The target is a Knr4/Smi1-like domain-containing protein from Pseudomonadota, and the sequence used may represent one domain of it. Its site spans helices, strands and loops, combining acidic side chains, hydrophobic patches and a glycine-rich loop.

Target sequence: MDSMNIEALKQILQSWINEGYAEGELSVEPEWYVLWHPEEIEEINRDYQLPEYAPGFLTFGGNGGGELLVVNDVGEVFYLPSIGMAPDTAIKIASNLQEFKEYMQ

The binder is a nanobody of 122 residues, which starts as: EVQLVESGGGVVQPGGSLRLSCAASGFISSVIEQYWYRQAAGIERELIASISFSGKAKYADSVKGRFTISRDNSENTMYLQMNSLRAEDTGLYYCVKLIRTSDGSYRIKTVWGQGTLVTVSS

The predicted pose of the binder on its target:
């Protein structure tokens, strides 16, 4: 059973970037995506204080409007607000990152 | 190479107003996110306001209705209008931006200002 961690997330993001994904429309809420770079996600997660305010989530992107794209430790995908961040503010948008990839335009 | 410089902090009485500015220098290809944080002594920093690349503002409950975030047409300067200030608003105020610095670069850089001090005291 695969778990989601920072190293696995970095590899997935690098693969998406190599395919040409960076920023664009998302066919589900929150309607836009900007992917963080694999070399930046550790710092971005720390700067947004995810370990403190949304433990169990890693941010891999945002929508440019204060919503973060996040994945939990079993690979489920959500968005949550940067202001007022808490685990119960997360809204599920995909069962895994492969399904989420299908929403990126 | 990109630097953010906050200004406009100072000492003010309760009920007063201040306007903070955040000026950017250096080349910015695009701005992804823009924020104001504040930090009182001994407390975790608090994200209090954001403004999207389309101009949509969001606020923490602690400042909603009293503070207004805005930006100029150049998008190189961001503002925080602070009204009805209270003692609990005292702290160091930081602007933060997530930016791109090159049209061909995918990289997104987080840039923090040095902070500007706001003191609300009688």
């Amino acid at each position: 059973m695969d778990s989601m961690n920072i190293e696995a997330l970095k590899q997935i993001l690098q693969s998406w970037i190599n395919e040409g994904y960076a920023e664009g429309e998302l066919s589900v809420e929150p309607e836009w995506y900007v992917l963080w770079h694999p070399e930046e996600i550790e710092e971005i997660n720390r700067d947004y204080q995810l370990p403190e305010y949304a433990p169990g989530f890693l941010t891999f992107g945002g929508n440019g409007g204060g919503e973060l794209l996040v994945v939990n430790d079993v690979g489920e995908v959500f968005y949550l607000p940067s202001i007022g961040m808490a685990p119960d503010t997360a809204i599920k948008i995909a069962s895994n990152l492969q399904e989420f990839k299908e929403y990126m335009q | 190479e990109v630097q953010l410089v906050e200004s406009g902090g100072g000492v003010v009485q309760p009920g007063g107003s201040l306007r903070l500015s955040c000026a950017a220098s250096g080349f910015i290809s695009s701005v992804i996110e823009q924020y104001w944080y504040r930090q009182a002594a001994g407390i975790e920093r608090e994200l209090i306001a954001s403004i999207s690349f389309s101009g949509k503002a969001k606020y923490a409950d602690s400042v909603k209705g009293r503070f207004t975030i805005s930006r100029d047409n150049s998008e190189n300067t961001m503002y925080l209008q602070m009204n009805s200030l209270r003692a609990e608003d005292t702290g160091l105020y930081y602007c933060v931006k997530l930016i791109r610095t090159s049209d061909g670069s995918y990289r997104i850089k987080t840039v923090w200002g040095q902070g500007t001090l706001v003191t609300v005291s009688s």

All structures and binding outcomes described here are computed, and none comes from an experiment. Numbering is sequential along each chain and follows no antibody scheme. Every change is made to the binder, and each trial is built on and compared with the best design so far.

The first trial changes serine 50 to valine in CDR2 and isoleucine 108 to valine in CDR3. Ser50 grazes target Ile83, while Ile108 rests on target Trp36 and makes a backbone hydrogen bond to target Glu40. Predicted binding by this variant surpasses that of the starting design, and both changes are kept. Val50 packs against Ile83, and Val108 retains Trp36 but loses the hydrogen bond. Better hydrophobic contact at position 50 is a plausible cause, although neither change is tested alone.

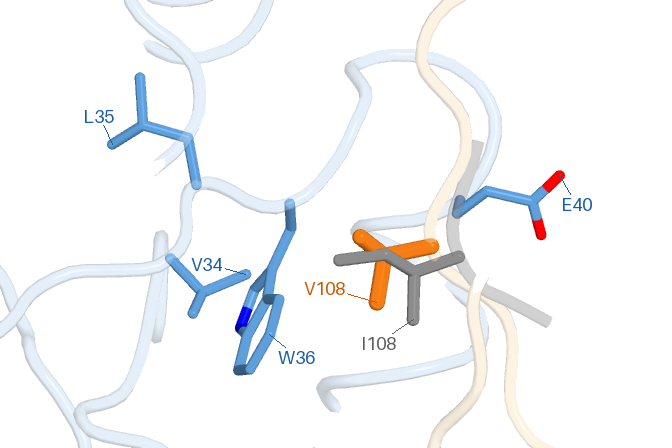
Isoleucine 108 to valine near target Trp36 and Glu40, with the old side chain gray, the new one orange and target residues blue. Here and below, any dashes link polar atoms that lie close in one sampled model; only those that persist from model to model count as bonds in the text.

The second trial changes valine 50 to aspartate and, in CDR3, arginine 100 to phenylalanine. Val50 lies against target Ile83, and Arg100 forms a salt bridge with target Glu23. On balance, modelled binding is about the same, and neither change is kept. Asp50 only skims the surface, Phe100 packs against target Glu23 and Val34, and binder Glu33 loses hydrogen bonds. The new aromatic packing may offset the losses.

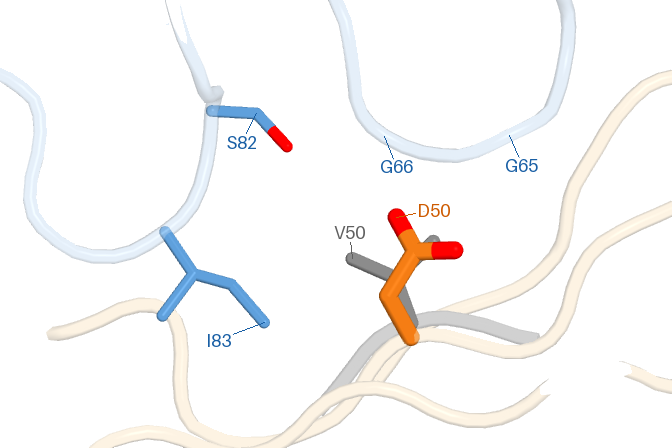
Valine 50 to aspartate, with target Gly65, Gly66, Ser82 and Ile83.

The third trial changes leucine 98 to valine, where CDR3 meets target Trp36. The change compromises predicted affinity and is dropped. Val98 still touches Trp36, so the contacts do not explain the loss, though a shorter side chain may fill the space less well.

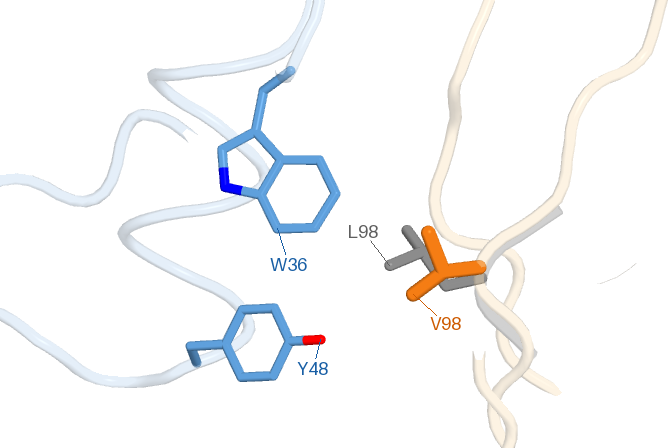
Leucine 98 to valine, with target Trp36 and Tyr48.

The fourth trial changes glutamate 33 to glycine in CDR1. Glu33 lies against target Gly64 and hydrogen-bonds to the target's Tyr48 and the backbone of its Gly65 and Gly66. The change weakens computed binding, so glutamate stays. Gly33 keeps only a faint contact with Gly64. The likely cost is the carboxylate, which is well suited to the exposed backbone amides of a glycine-rich loop.

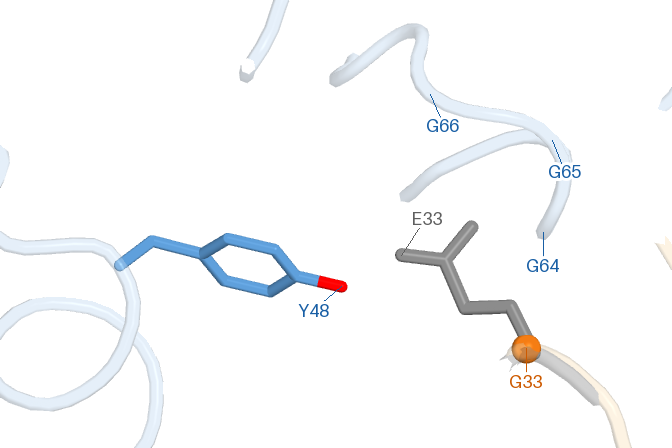
Glutamate 33 to glycine, with target Tyr48, Gly64, Gly65 and Gly66.

The fifth trial changes lysine 58 to glutamate in CDR2. Lys58 forms a salt bridge with target Glu67 and a hydrogen bond to the backbone of target Gly65. The predicted effect on this binder is lower affinity, and lysine is retained. Glu58 loses both interactions and merely brushes target Ile83. Its negative charge is probably also unfavorable near Glu67.

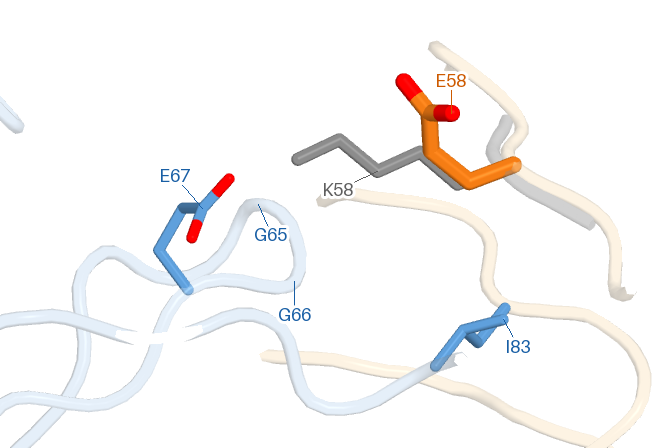
Lysine 58 to glutamate, with target Gly65, Glu67 and Ile83.

The sixth trial changes tyrosine 35 to arginine, where CDR1 packs against target Tyr48. Modelled binding by the variant exceeds that of the best design so far, and arginine is carried forward. Arg35 keeps the packing and adds a hydrogen bond to Tyr48. That bond may help in this design, as may a positive charge facing an acidic site.

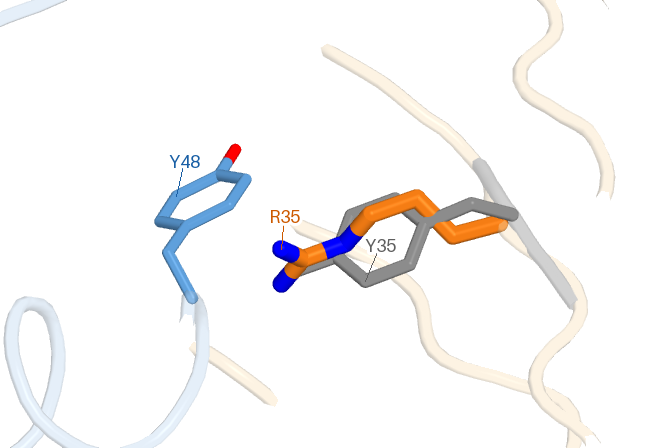
Tyrosine 35 to arginine, with target Tyr48.

The seventh trial changes glutamate 33 to asparagine and arginine 35 to tryptophan. Both old residues hydrogen-bond to target Tyr48, and Glu33 also holds the backbone of target Gly65 and Gly66. The net prediction is far poorer binding, and the pair is discarded. Asn33 keeps its bonds to Tyr48 and Gly65 but loses Gly66, while Trp35 touches Tyr48 without a hydrogen bond. Binder Trp112 also loses its bond to target Asp47. Lost polar interactions, added bulk or both could be responsible.

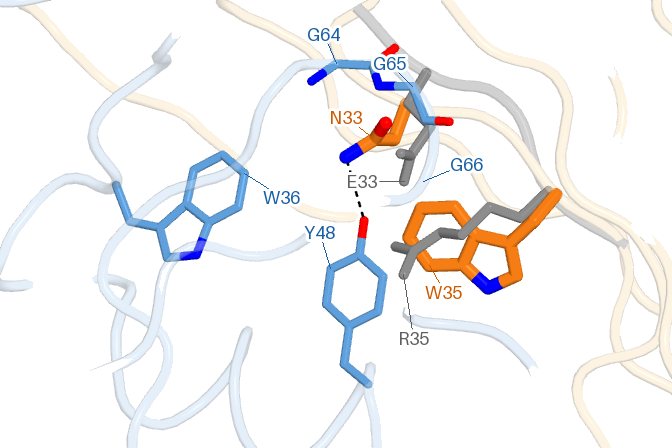
Glutamate 33 to asparagine and arginine 35 to tryptophan, with target Trp36, Tyr48 and Gly64 through Gly66.

The eighth trial changes isoleucine 51 to methionine in CDR2 and arginine 107 to proline in CDR3. Ile51 scarcely reaches target Gly64, whereas Arg107 rests on target His37 and forms salt bridges with target Glu39 and Glu40. The changes have little effect on predicted binding and are not adopted. Met51 remains marginal and Pro107 makes no stable contact, while binder Tyr106 picks up His37. The lost salt bridges may contribute little, or their loss may be compensated.

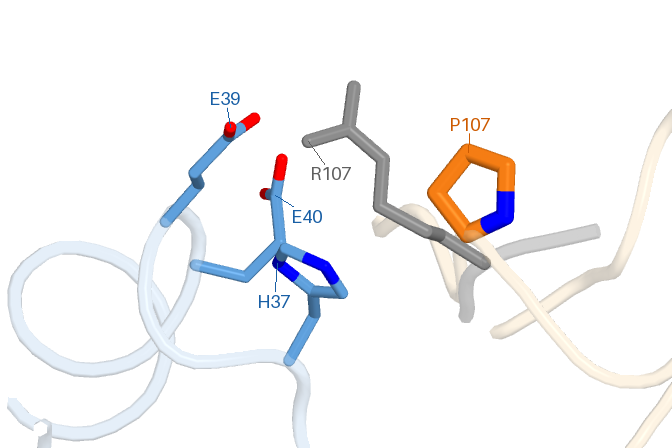
Arginine 107 to proline, with target His37, Glu39 and Glu40.

The ninth trial changes serine 52 to proline, where CDR2 lightly touches target Gly64 and Gly65. The consequence is a large fall in computed affinity, so serine stays. Pro52 packs against Gly65, which does not explain the fall. Proline restricts the backbone and lacks both an amide hydrogen and serine's hydroxyl, so it may strain CDR2.

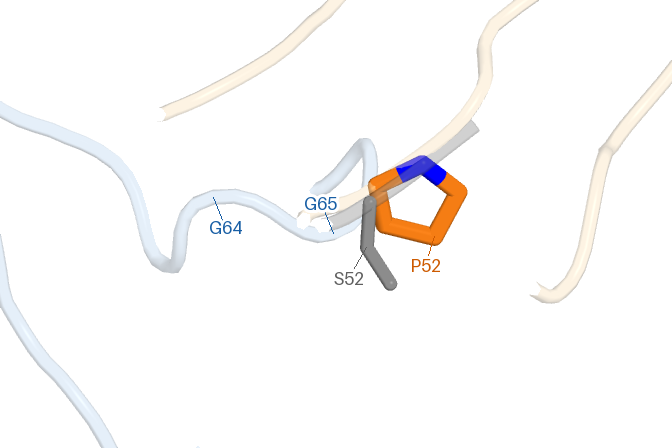
Serine 52 to proline, with target Gly64 and Gly65.

The tenth trial changes glutamate 33 to valine and valine 50 to methionine. Glu33 bonds to target Tyr48 and the glycine-rich loop, and Val50 now sits against target Gly65 and Ile83. Predicted binding trails far behind that of the best design so far, and both changes are dropped. Met50 extends its packing to target Gly66, but Val33 makes none of the glutamate's hydrogen bonds. Their loss is a likely cause, as with glycine, although methionine may contribute.

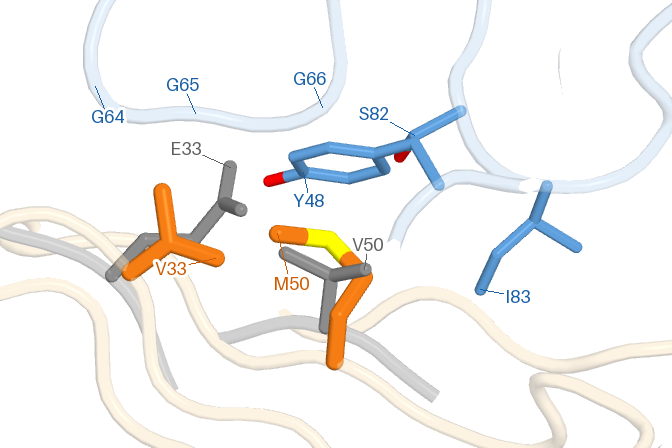
Valine 50 to methionine and glutamate 33 to valine, with target Tyr48, Gly64 through Gly66, and Ile83.

The eleventh trial changes phenylalanine 53 to aspartate in CDR2 and tyrosine 106 to threonine in CDR3. At this stage Phe53 only grazes target Asn63 and Gly64, and Tyr106 has no persistent contact. The overall result is improved binding in the model, and both changes are kept. Asp53 stays peripheral, Thr106 packs against target Ile17, and binder Val108 gains a backbone hydrogen bond to target Glu40. Removing poorly engaged rings may let the loops settle, but the credit cannot be divided.

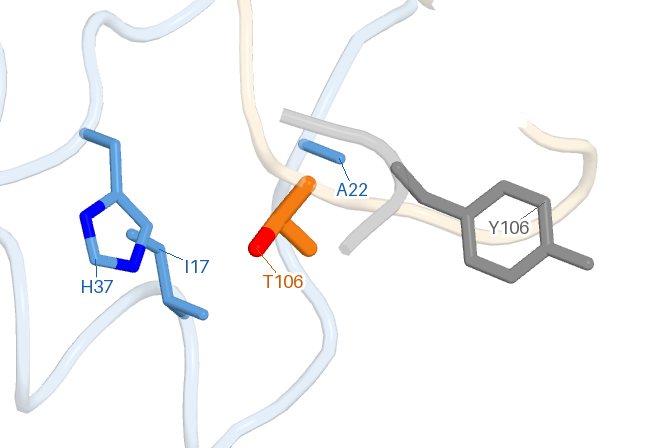
Tyrosine 106 to threonine, with the old binder laid onto the new pose beside target Ile17, Ala22 and His37.

The twelfth trial changes arginine 35 to tyrosine and, in CDR3, threonine 110 to serine. Arg35 now contacts target Tyr48 without its hydrogen bond, and Thr110 skims target Ile44 and Asp47. The pair largely spares predicted affinity and is not retained. Tyr35 keeps the packing and Ser110 hydrogen-bonds to Asp47, but the newly gained contacts with target Ile17 and Glu40 disappear. Gains and losses may cancel.

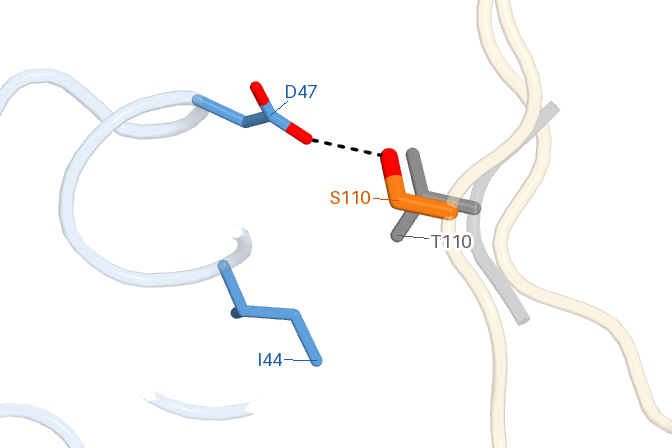
Threonine 110 to serine, with target Ile44 and Asp47.

The thirteenth trial changes arginine 100 to lysine, at the salt bridge with target Glu23. The change has no clear effect on computed binding, and arginine stays. Lys100 forms the same bridge, which suggests that either cation serves.

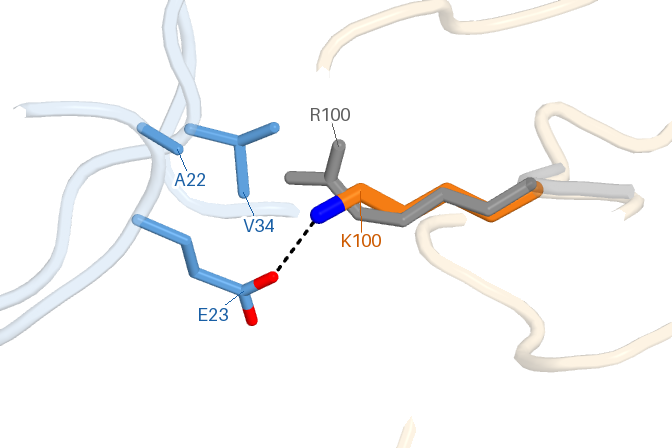
Arginine 100 to lysine, with target Ala22, Glu23 and Val34.

The fourteenth trial changes arginine 35 to tyrosine and lysine 58 to arginine, replacing the partners of target Tyr48 and Glu67. Modelled binding falls short of that of the best design so far, and neither change is kept. Tyr35 still meets Tyr48 and Arg58 preserves the salt bridge, but packing against target Gly65 and Ile17 and the backbone bond to target Glu40 are lost elsewhere. The larger cation may fit less well, though its effect is not isolated.

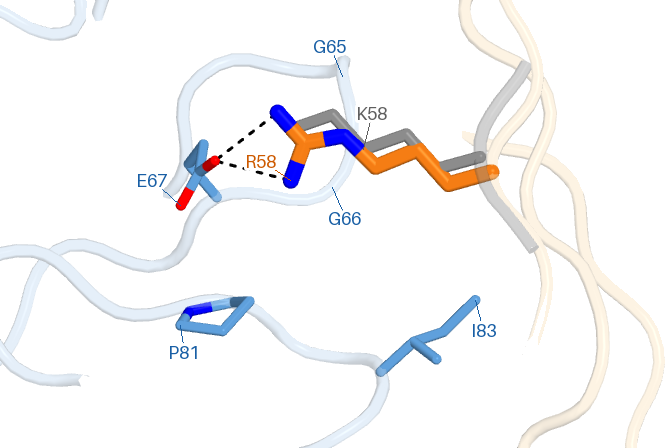
Lysine 58 to arginine, with target Gly65, Glu67 and Ile83.

The fifteenth trial changes arginine 35 to asparagine and threonine 106 to arginine. The old residues touch target Tyr48 and Ile17, respectively. In sum, predicted binding is essentially unaffected, and the pair is set aside. Asn35 hardly reaches Tyr48, but binder Leu98 now packs against it. Arg106 lies against target Gly20 and Ala22 and bonds to the Gly20 backbone. These new contacts may substitute for the old.

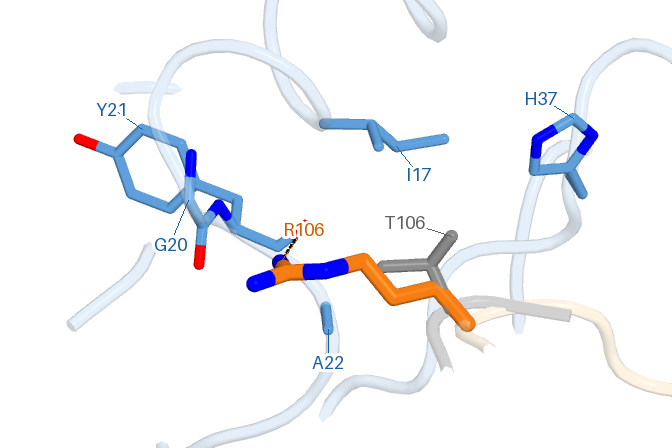
Threonine 106 to arginine, with target Ile17, Gly20 and Ala22.

The sixteenth trial changes lysine 58 to tyrosine and threonine 106 to glycine. Lys58 pairs with target Glu67, and Thr106 rests on target Ile17. The changes severely compromise expected affinity and are rejected. Tyr58 packs against target Gly65 and bonds to its backbone but forms no salt bridge, while Gly106 only brushes target His37. Binder Glu33 and Val50 lose contacts with Gly65. A weakened hold around this loop probably matters, as may added flexibility in CDR3.

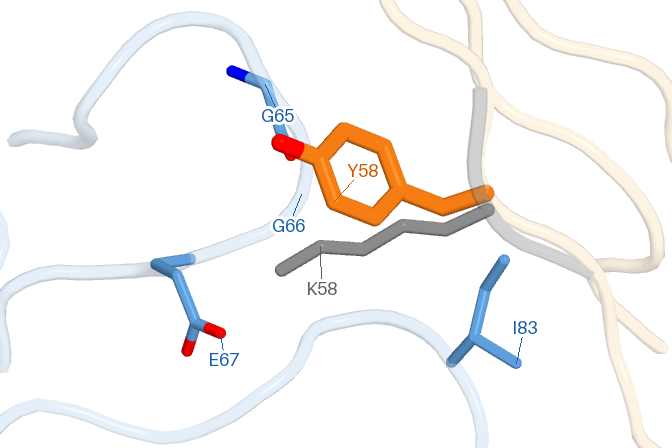
Lysine 58 to tyrosine, with target Gly65, Glu67 and Ile83.

The seventeenth trial changes serine 52 to threonine and lysine 58 to glycine. Ser52 grazes target Gly64 and Gly65, near the bridge from Lys58 to target Glu67. What follows is much lower predicted affinity, and neither change is kept. Thr52 presses against both glycines, Gly58 loses the bridge, and binder Glu33 loses part of its hold on the loop. The missing charge and crowding at position 52 are both plausible causes.

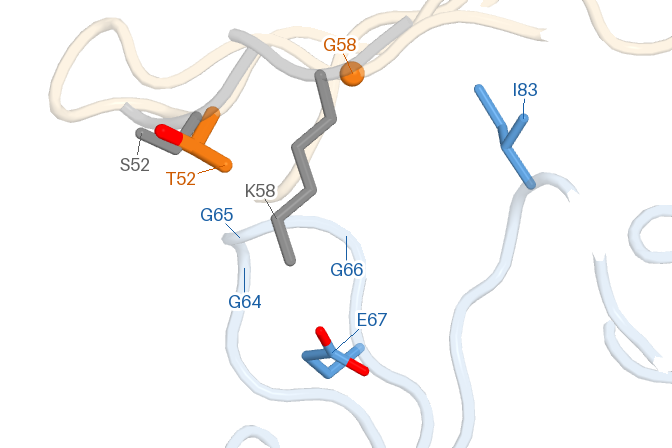
Serine 52 to threonine and lysine 58 to glycine, with target Gly64, Gly65 and Glu67.

The eighteenth trial changes isoleucine 32 to threonine and arginine 35 to serine, where CDR1 touches target Val34 and Tyr48, respectively. Computed binding resembles that of the best design so far, which stays as it is. Thr32 keeps the Val34 contact and Ser35 disengages. Binder Leu98 again packs against Tyr48, perhaps compensating for a small residue at position 35.

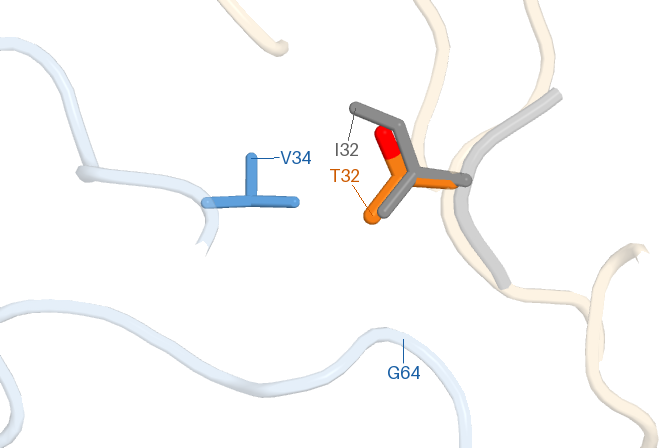
Isoleucine 32 to threonine, with target Val34 and Gly64.

The best design overall combines Arg35, Val50, Asp53, Thr106 and Val108, from the first, sixth and eleventh trials. It is predicted to bind far better than the starting nanobody, and its interface is modelled with confidence.

Final sequence: EVQLVESGGGVVQPGGSLRLSCAASGFISSVIEQRWYRQAAGIERELIAVISDSGKAKYADSVKGRFTISRDNSENTMYLQMNSLRAEDTGLYYCVKLIRTSDGSTRVKTVWGQGTLVTVSS

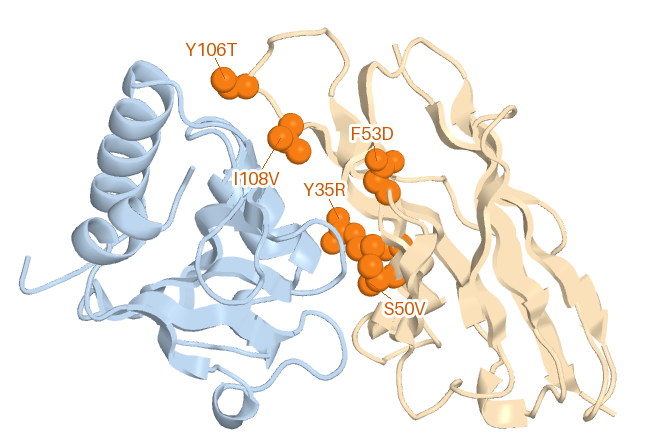
The whole final complex, with the target pale blue, the binder pale orange and side chains that differ from the start as orange spheres.

The predictions favor a binder that holds the target's glycine-rich loop and its surroundings. This calls for glutamate at binder position 33 to bond to the loop backbone and target Tyr48, lysine at 58 to pair with target Glu67, and leucine at 98 against target Trp36. Serine at 52 and valine at 50 appear to fit beside the loop. Arginine at 35 improves on tyrosine when tested alone, although tyrosine and small polar residues are tolerated in some combinations. Aspartate at 53 and threonine at 106 are favored as a pair over the original aromatics.

The salt bridges from binder positions 100 and 107 appear more replaceable, while the framework contacts of binder Tyr37, Arg45, Leu47 and Trp112 remain untested. The predictions argue against removing the carboxylate at 33, replacing the lysine at 58, shortening Leu98 to valine, or placing proline at 52.